Q: An arginine sits among isoleucines on a strand of the target, the chemotaxis protein CheW from Spartinivicinus. What does a 66-residue minibinder need to fit there?

Target sequence: MITTHQPAAPEQKTLATLVEGRYVLHFMVADVQCCLPVDHIKRIITLADLFKTPKAPSYMVGMLNLHGQAIPIIDPCMYLQLGTPKPYSIETTIIICRYNKHLFGIAVGQVMDIDILGSENLQYIESKHSPFIGTVNFNKTISFILDVKYLAQSCETI

Starting binder: DLYEILKNMNLKKENAHDFLAQIVEATKDDPEAKGEFLEILEKLINETDDKIVRATLKLFYIKASQ

Computed backbone of the complex, before any changes:
């Protein structure tokens, strides 16, 4: 019988508890590969007709009517300032997310796949104000793990 | 029957997501039904070449497994 012990430094163990062993969805935001924990994902749907609201922030794509609930959809490329936003296309996908009581959506480019986070491929970003909590390798490319709380803050003034 | 229903749905639409969510809820306390649902999802995951559909099927596989 083999007993598995995985000792870690106190600070690294705390951060690993946040994301290690979780599934993430990988997708493109402009030319940047990103991912989100599946625990926060409610739906993965194609771009739908959205309605506009007056005086919406520039990063707001529109509102989605989901069974009578108006859900704000944001452009994470614009909100996070990740380069030049790309025109919407047939590959544009809306990911409906939940953080605590807030439902919101992000309009993303090519959806890739869901994969599990292993500790060996995971690197943490130790910054209080970063929109990313870390990075992971996927298909030999760096994928930036988005902080869902940071994204949800885009909708607090709406 | 469930396999054929799901195979013929547009899994990129809201109503398909609602249907899948209802099955997850209906099977959460029935291990045999849950196992059958998971096997159907695995089969569909292996058959599709559409990345959005595959991600959706994996999403609900994970939710049903919890």
């Amino acid at each position: 019988m083999i007993t598995t012990h995985q000792p870690a430094a106190p600070e690294q163990k705390t951060l690993a508890t946040l994301v290690e062993g979780r599934y993430v969805l990988h997708f493109m935001v402009a030319d940047v590969q990103c991912c989100l924990p599946v625990d926060h994902i409610k739906r993965i749907i194609t771009l739908a007709d959205l309605f506009k609201t007056p005086k919406a922030p520039s990063y707001m794509v529109g509102m989605l009517n989901l069974h009578g609930q108006a859900i704000p959809i944001i452009d994470p490329c614009m909100y996070l300032q990740l380069g030049t936003p790309k025109p919407y296309s047939i590959e544009t996908t809306i990911i409906i997310c939940r953080y605590n009581k807030h439902l919101f959506g992000i309009a993303v480019g090519q959806v890739m796949d869901i994969d599990i986070l292993g500790s060996e491929n995971l690197q943490y970003i130790e910054s209080k104000h970063s929109p990313f909590i870390g990075t992971v390798n996927f298909n030999k490319t760096i994928s930036f793990i988005l902080d869902v709380k940071y994204l949800a803050q885009s909708c607090e003034t709406i | 029957d469930l396999y054929e229903i799901l195979k013929n749905m547009n899994l990129k639409k809201e109503n398909a997501h609602d249907f899948l969510a209802q099955i997850v809820e209906a099977t959460k306390d029935d291990p045999e039904a849950k196992g059958e649902f998971l096997e159907i999802l695995e089969k569909l995951i292996n058959e599709t070449d559409d990345k959005i559909v595959r991600a959706t099927l994996k999403l609900f596989y994970i939710k049903a497994s919890q």

A: The binder meets that arginine, Arg43, and its neighbours mainly through its second and fourth helices. Each round compares a substitution in the binder with the reference, the best design so far. All structures and binding effects here are computed, not measured.

Q: Is the Ile52→Glu version predicted to be a better binder than the start?

A: No, they are on par. Ile52, on the fourth helix, only grazes the target's Ile44, Thr93 and Val111. Glutamate rests against Ile44 and Thr93 and hydrogen-bonds to the latter, while the binder's Lys12 loses its packing against the target's Thr46. These changes may cancel, and the start remains the reference.

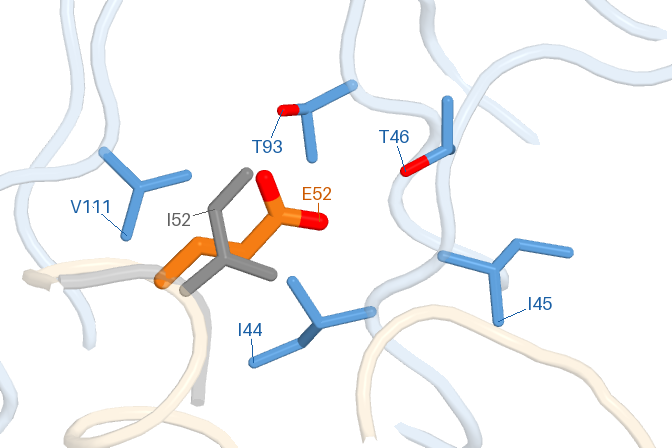
Ile52→Glu near Ile44 and Thr93, with the old side chain gray, the new one orange and target residues blue. These views use one predicted model apiece and draw its polar contacts as dashes; the description keeps to bonds found in a majority of the models.

Q: Does Lys12→Met leave predicted binding intact?

A: No, it impairs it. This loop residue lies against the target's Thr46 either way, but with methionine their backbone-to-backbone hydrogen bond disappears, and the binder's His17 loses its packing on the target's Ile44. The loop probably shifts, so lysine stays.

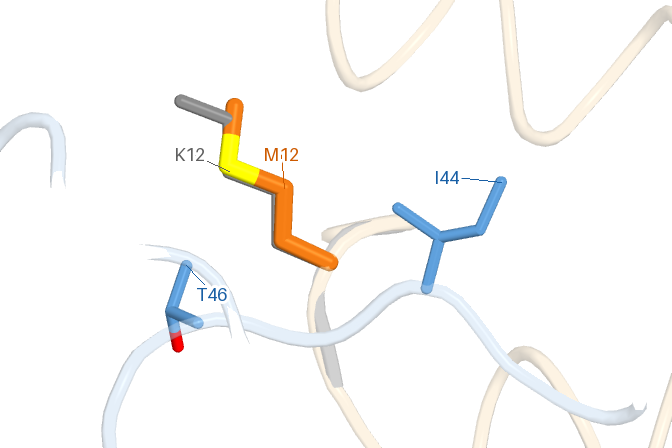
Lys12→Met beside the target's Ile44 and Thr46.

Q: Is the interaction likely to be reinforced by Glu14→Leu?

A: Yes, likely reinforced, and this becomes the reference. Glu14, on the second helix, touches the target's Leu66 and hydrogen-bonds through its own backbone to Arg43. Leucine gives up that bond but nestles against both Ile45 and Leu66. An uncharged side chain presumably suits this greasy patch better than a carboxylate, which is costly to strip of water.

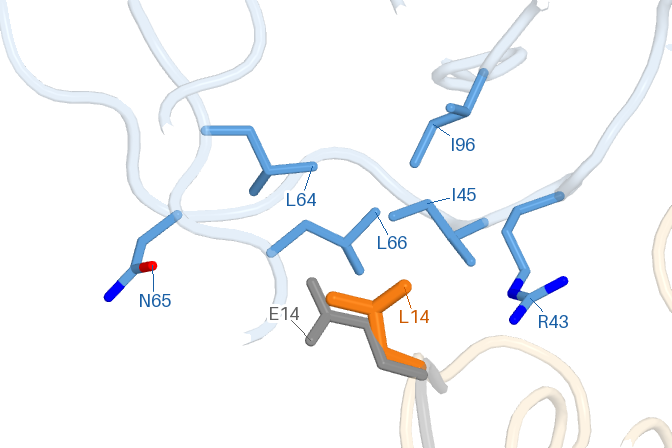
Glu14→Leu near the target's Arg43, Ile45 and Leu66.

Q: Does the Leu14→Phe variant outperform the reference in modelled binding?

A: No, it underperforms, so leucine stays. The ring keeps the target's Ile45 and Leu66 and reaches Arg43 and Leu64 as well. The wider contact does not explain the loss, though a bulky, rigid ring may fit the patch awkwardly.

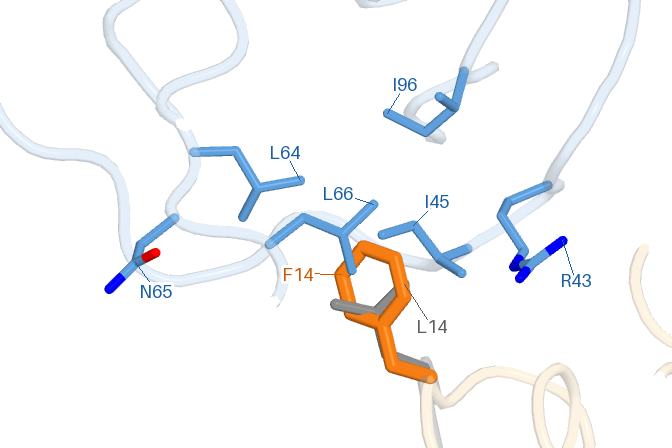
Leu14→Phe among the target's Arg43, Ile45, Leu64 and Leu66.

Q: Is Ile52→Met likely to gain or lose affinity?

A: Likely to gain, and it is carried forward. Where isoleucine only brushes the target, methionine lies along Ile44, Ile45, Thr46 and Thr93. Elsewhere, the binder's Leu14 now touches Arg43, while its Thr56 loses a hydrogen bond to the Ile44 backbone. A long, flexible, nonpolar chain seems to fill space that branched isoleucine cannot, without the charge glutamate brings.

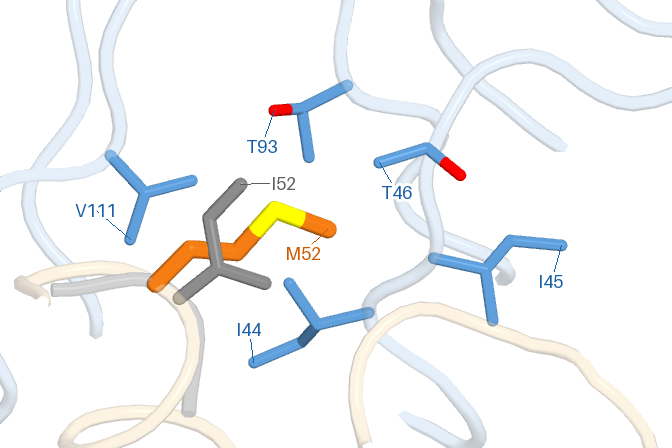
Ile52→Met with the target's Ile44, Ile45, Thr46 and Thr93.

Q: Would Ala55→Val make a better binder in the model?

A: No, a poorer one, and alanine stays. Ala55, on the fourth helix, sits just within reach of the target's Leu25, Ile44, Val111 and Ile114. Valine presses on Leu25, Asp113 and Ile114. The binder's Leu59 and Ile62 gain contacts, but its Met52 trades the target's Thr93 for Val111, suggesting that the added bulk nudges the helix out of place.

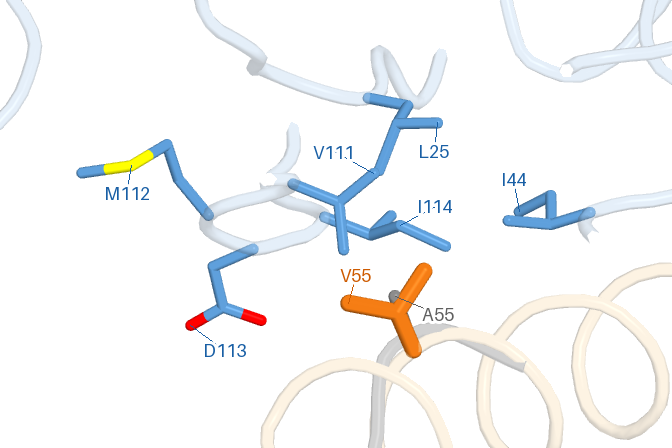
Ala55→Val facing the target's Leu25, Asp113 and Ile114.

Q: Is binding expected to stay intact with Lys13→Phe?

A: No, it is expected to suffer, so lysine is kept. This loop residue has only glancing contact with the target's Ile45 and Thr46, whereas phenylalanine leans on Thr46. That leaves the decline unexplained, although the ring may be too exposed to be useful.

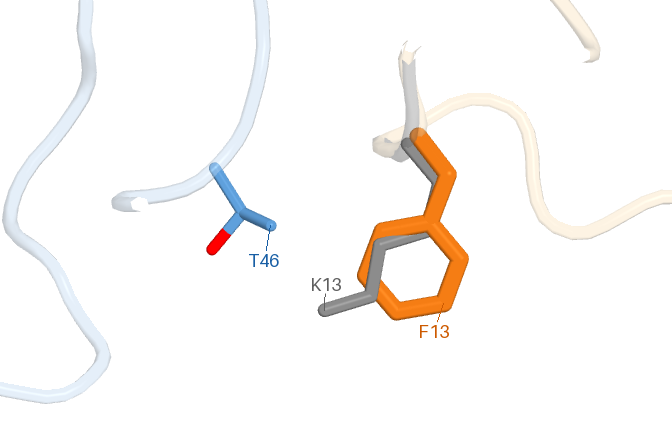
Lys13→Phe next to the target's Thr46.

Q: Is Leu59→Gln likely to strengthen the interaction?

A: No, it likely undermines it severely, and leucine remains. Leu59, on the fourth helix, packs against the target's Ile41 and Ile44. Glutamine exchanges that for hydrogen bonds to the backbone of Ile41 and Lys42. The binder's Ile62 also loses the target's Val38, and its Lys63 comes close to the like-charged Arg43. Polar bonds appear to be poor compensation for hydrophobic packing here.

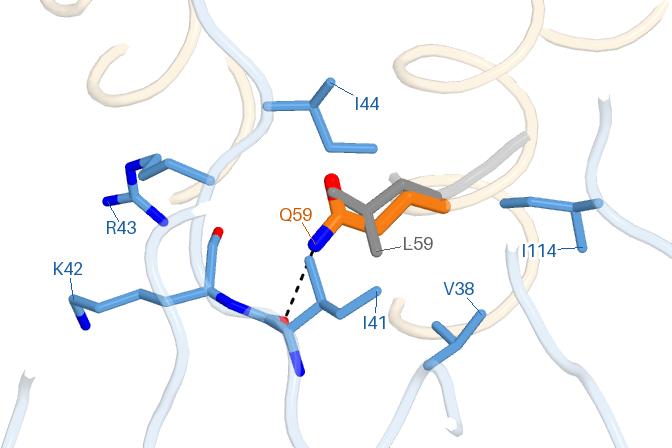
Leu59→Gln near the target's Ile41, Lys42 and Ile44.

Q: Does His17→Tyr outperform the reference in predicted binding?

A: No, it falls far short and is dropped. His17, on the second helix, lies across the target's Arg43, Ile44 and Ile45 and hydrogen-bonds to the Ile44 backbone. Tyrosine bonds to the Lys42 backbone instead and touches Lys42 and Arg43. It is probably too long to hold histidine's place on the strand.

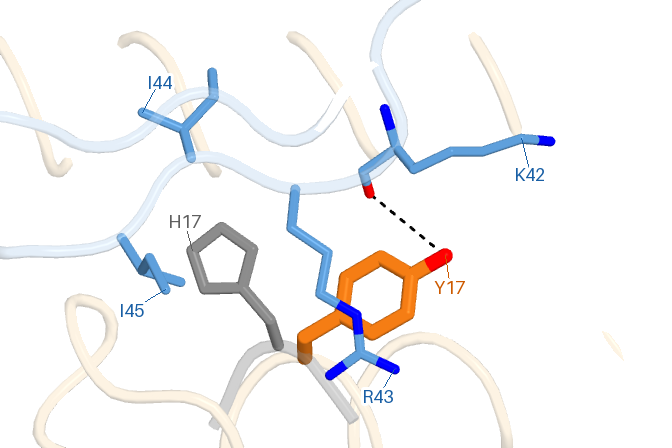
His17→Tyr along the target's Lys42, Arg43, Ile44 and Ile45.

Q: Is affinity likely to rise or fall with His17→Asn?

A: Likely to rise, giving a new reference. Asparagine no longer packs against the target's Ile44, but it keeps the hydrogen bond to that residue's backbone and still touches Arg43 and Ile45. The binder's Leu59 also picks up the target's Val38. A compact amide may make the same bond with less crowding.

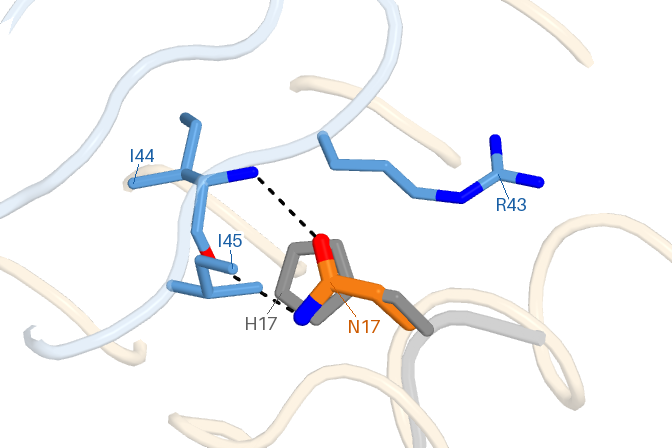
His17→Asn beside the target's Arg43, Ile44 and Ile45.

Q: Is the Ile62→Tyr version predicted to bind better?

A: No, about equally, so isoleucine stays. Ile62, near the end of the fourth helix, rests on the target's Tyr23. Tyrosine keeps that, extends to Val38 and Asp39, and hydrogen-bonds to Asp39. Such a bond may add little if water serves both partners equally well.

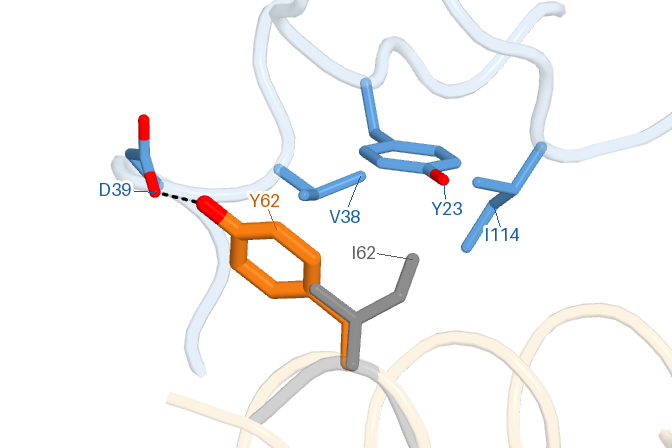
Ile62→Tyr with the target's Tyr23, Val38 and Asp39.

Q: Does Ala21→Phe preserve computed binding?

A: Yes, it is essentially untouched, and the reference stands. Ala21, on the second helix, scarcely reaches the target's Arg43, while phenylalanine lies against it. Aromatic rings can pair well with arginine, but this contact brings no evident benefit.

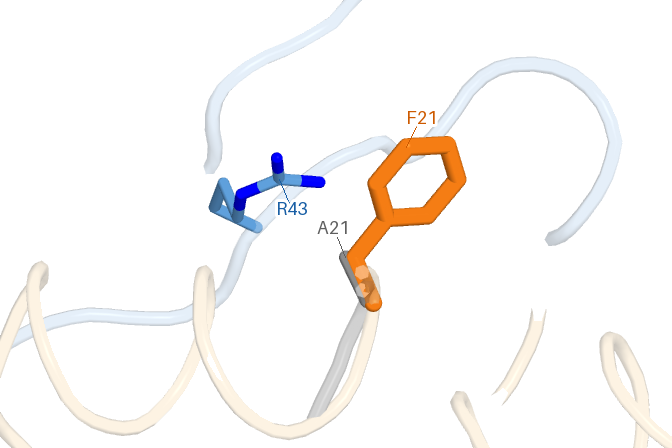
Ala21→Phe beside the target's Arg43.

Q: Is the interaction likely to be reinforced by Leu14→Gln?

A: No, likely left as is, and leucine is retained. Glutamine loses leucine's contact with the target's Arg43 but still covers Ile45 and Leu66. Given the glutamate and phenylalanine results, moderate size and lack of charge seem to matter more here than being strictly nonpolar.

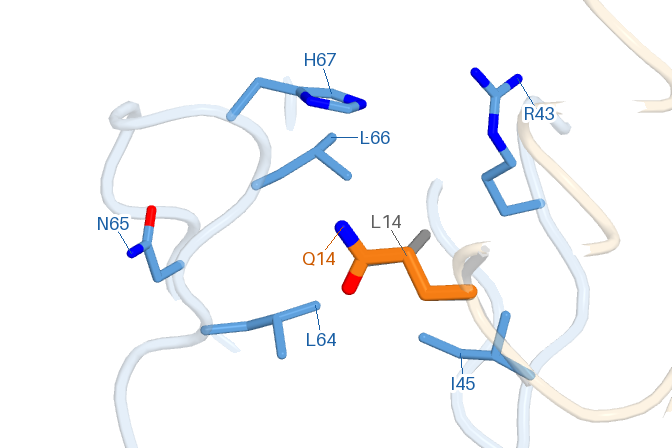
Leu14→Gln near the target's Arg43, Ile45 and Leu66.

Q: Does the Phe60→Tyr variant beat the reference at modelled binding?

A: No, they perform alike, so phenylalanine stays. Phe60, on the fourth helix, skims the target's Lys42 and Arg43. Tyrosine's hydroxyl allows a hydrogen bond to the Lys42 backbone, which perhaps only repays the cost of displacing water.

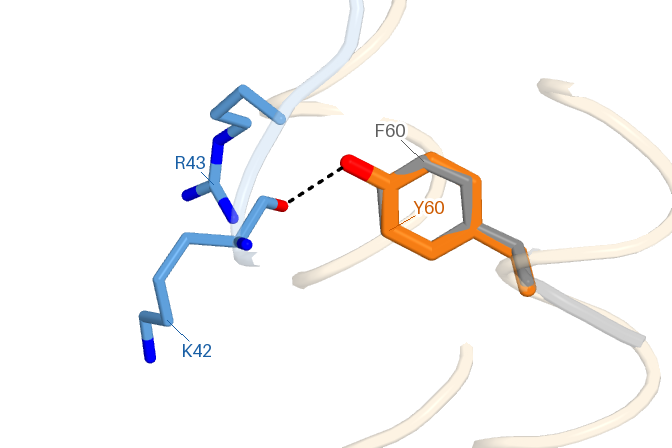
Phe60→Tyr near the target's Lys42 and Arg43.

Q: Is Ala55→Leu likely to gain or lose affinity?

A: Likely to lose a great deal, and it is set aside. Leucine turns alanine's light touches into firm contact with the target's Leu25, Val111, Asp113 and Ile114. The binder's Lys51, Thr56 and Ile62 gain contacts, but Met52 leaves the target's Thr93 and Lys58 loses its packing on Ile114. With valine unfavorable and leucine more so, the space seems to suit only a small residue.

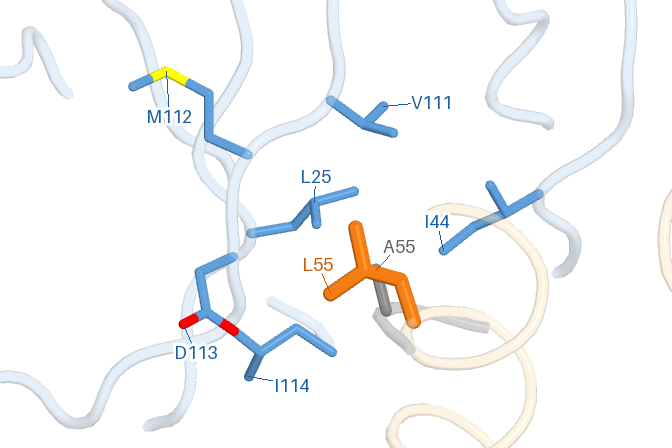
Ala55→Leu facing the target's Leu25, Val111, Asp113 and Ile114.

Q: Is Leu59→Met predicted to give a better binder?

A: No, they are level, and leucine is kept. Methionine preserves the packing against the target's Val38, Ile41 and Ile44 and adds Arg43. The binder's Ile62 also reaches Ile114, and its Lys63 bonds to the Val38 backbone. Unlike glutamine, methionine keeps this spot hydrophobic, which is probably why it is tolerated.

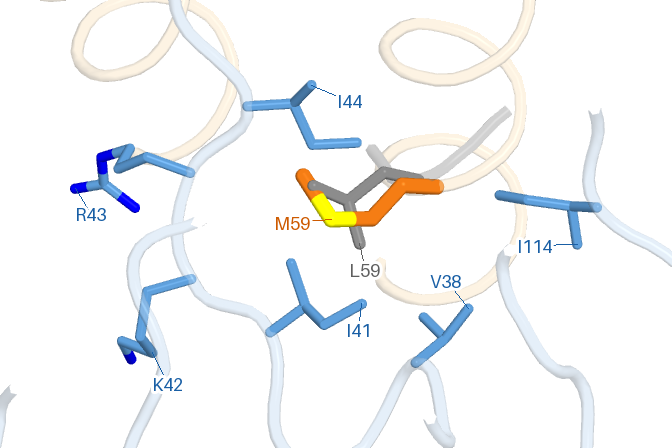
Leu59→Met among the target's Val38, Ile41, Arg43 and Ile44.

Q: Which design comes out best overall?

A: The one carrying Glu14→Leu, His17→Asn and Ile52→Met. It is predicted to bind far better than the start, and its interface is modelled with confidence.

Final binder: DLYEILKNMNLKKLNANDFLAQIVEATKDDPEAKGEFLEILEKLINETDDKMVRATLKLFYIKASQ

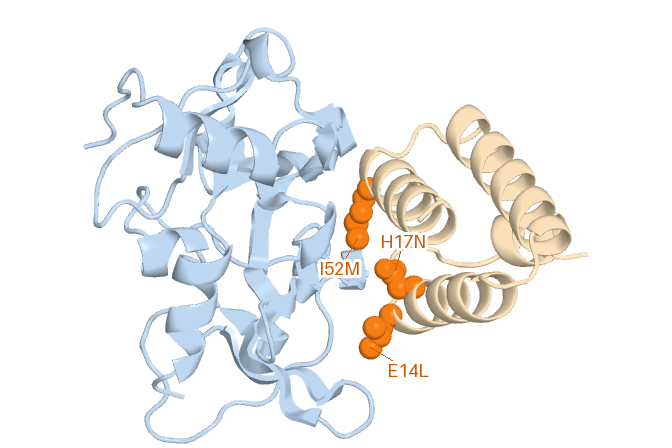
The final complex, with the target pale blue, the binder pale orange and the side chains that differ from the start as orange spheres.

Q: What does this target want from a binder?

A: The predictions favor a close fit along the target's stretch from Ile41 to Thr46. On the binder, that means a medium-sized, uncharged residue at 14 over Ile45 and Leu66, a compact hydrogen-bonding residue at 17 for the Ile44 backbone, and methionine's long nonpolar chain at 52. Position 55 does best small, and 59 needs a hydrophobic side chain such as leucine or methionine.

The favored design also keeps the backbone bond from its Lys12 to the target's Thr46, and salt bridges from its Asp18 to Arg43 and its Lys58 to Asp113, though neither bridging residue is varied here. The predictions disfavor methionine at 12, large aromatic rings at 13, 14 and 17, added bulk at 55 and glutamine at 59. Extra contacts from 21, 60 or 62 bring no expected gain, so touching more of the target is not enough by itself.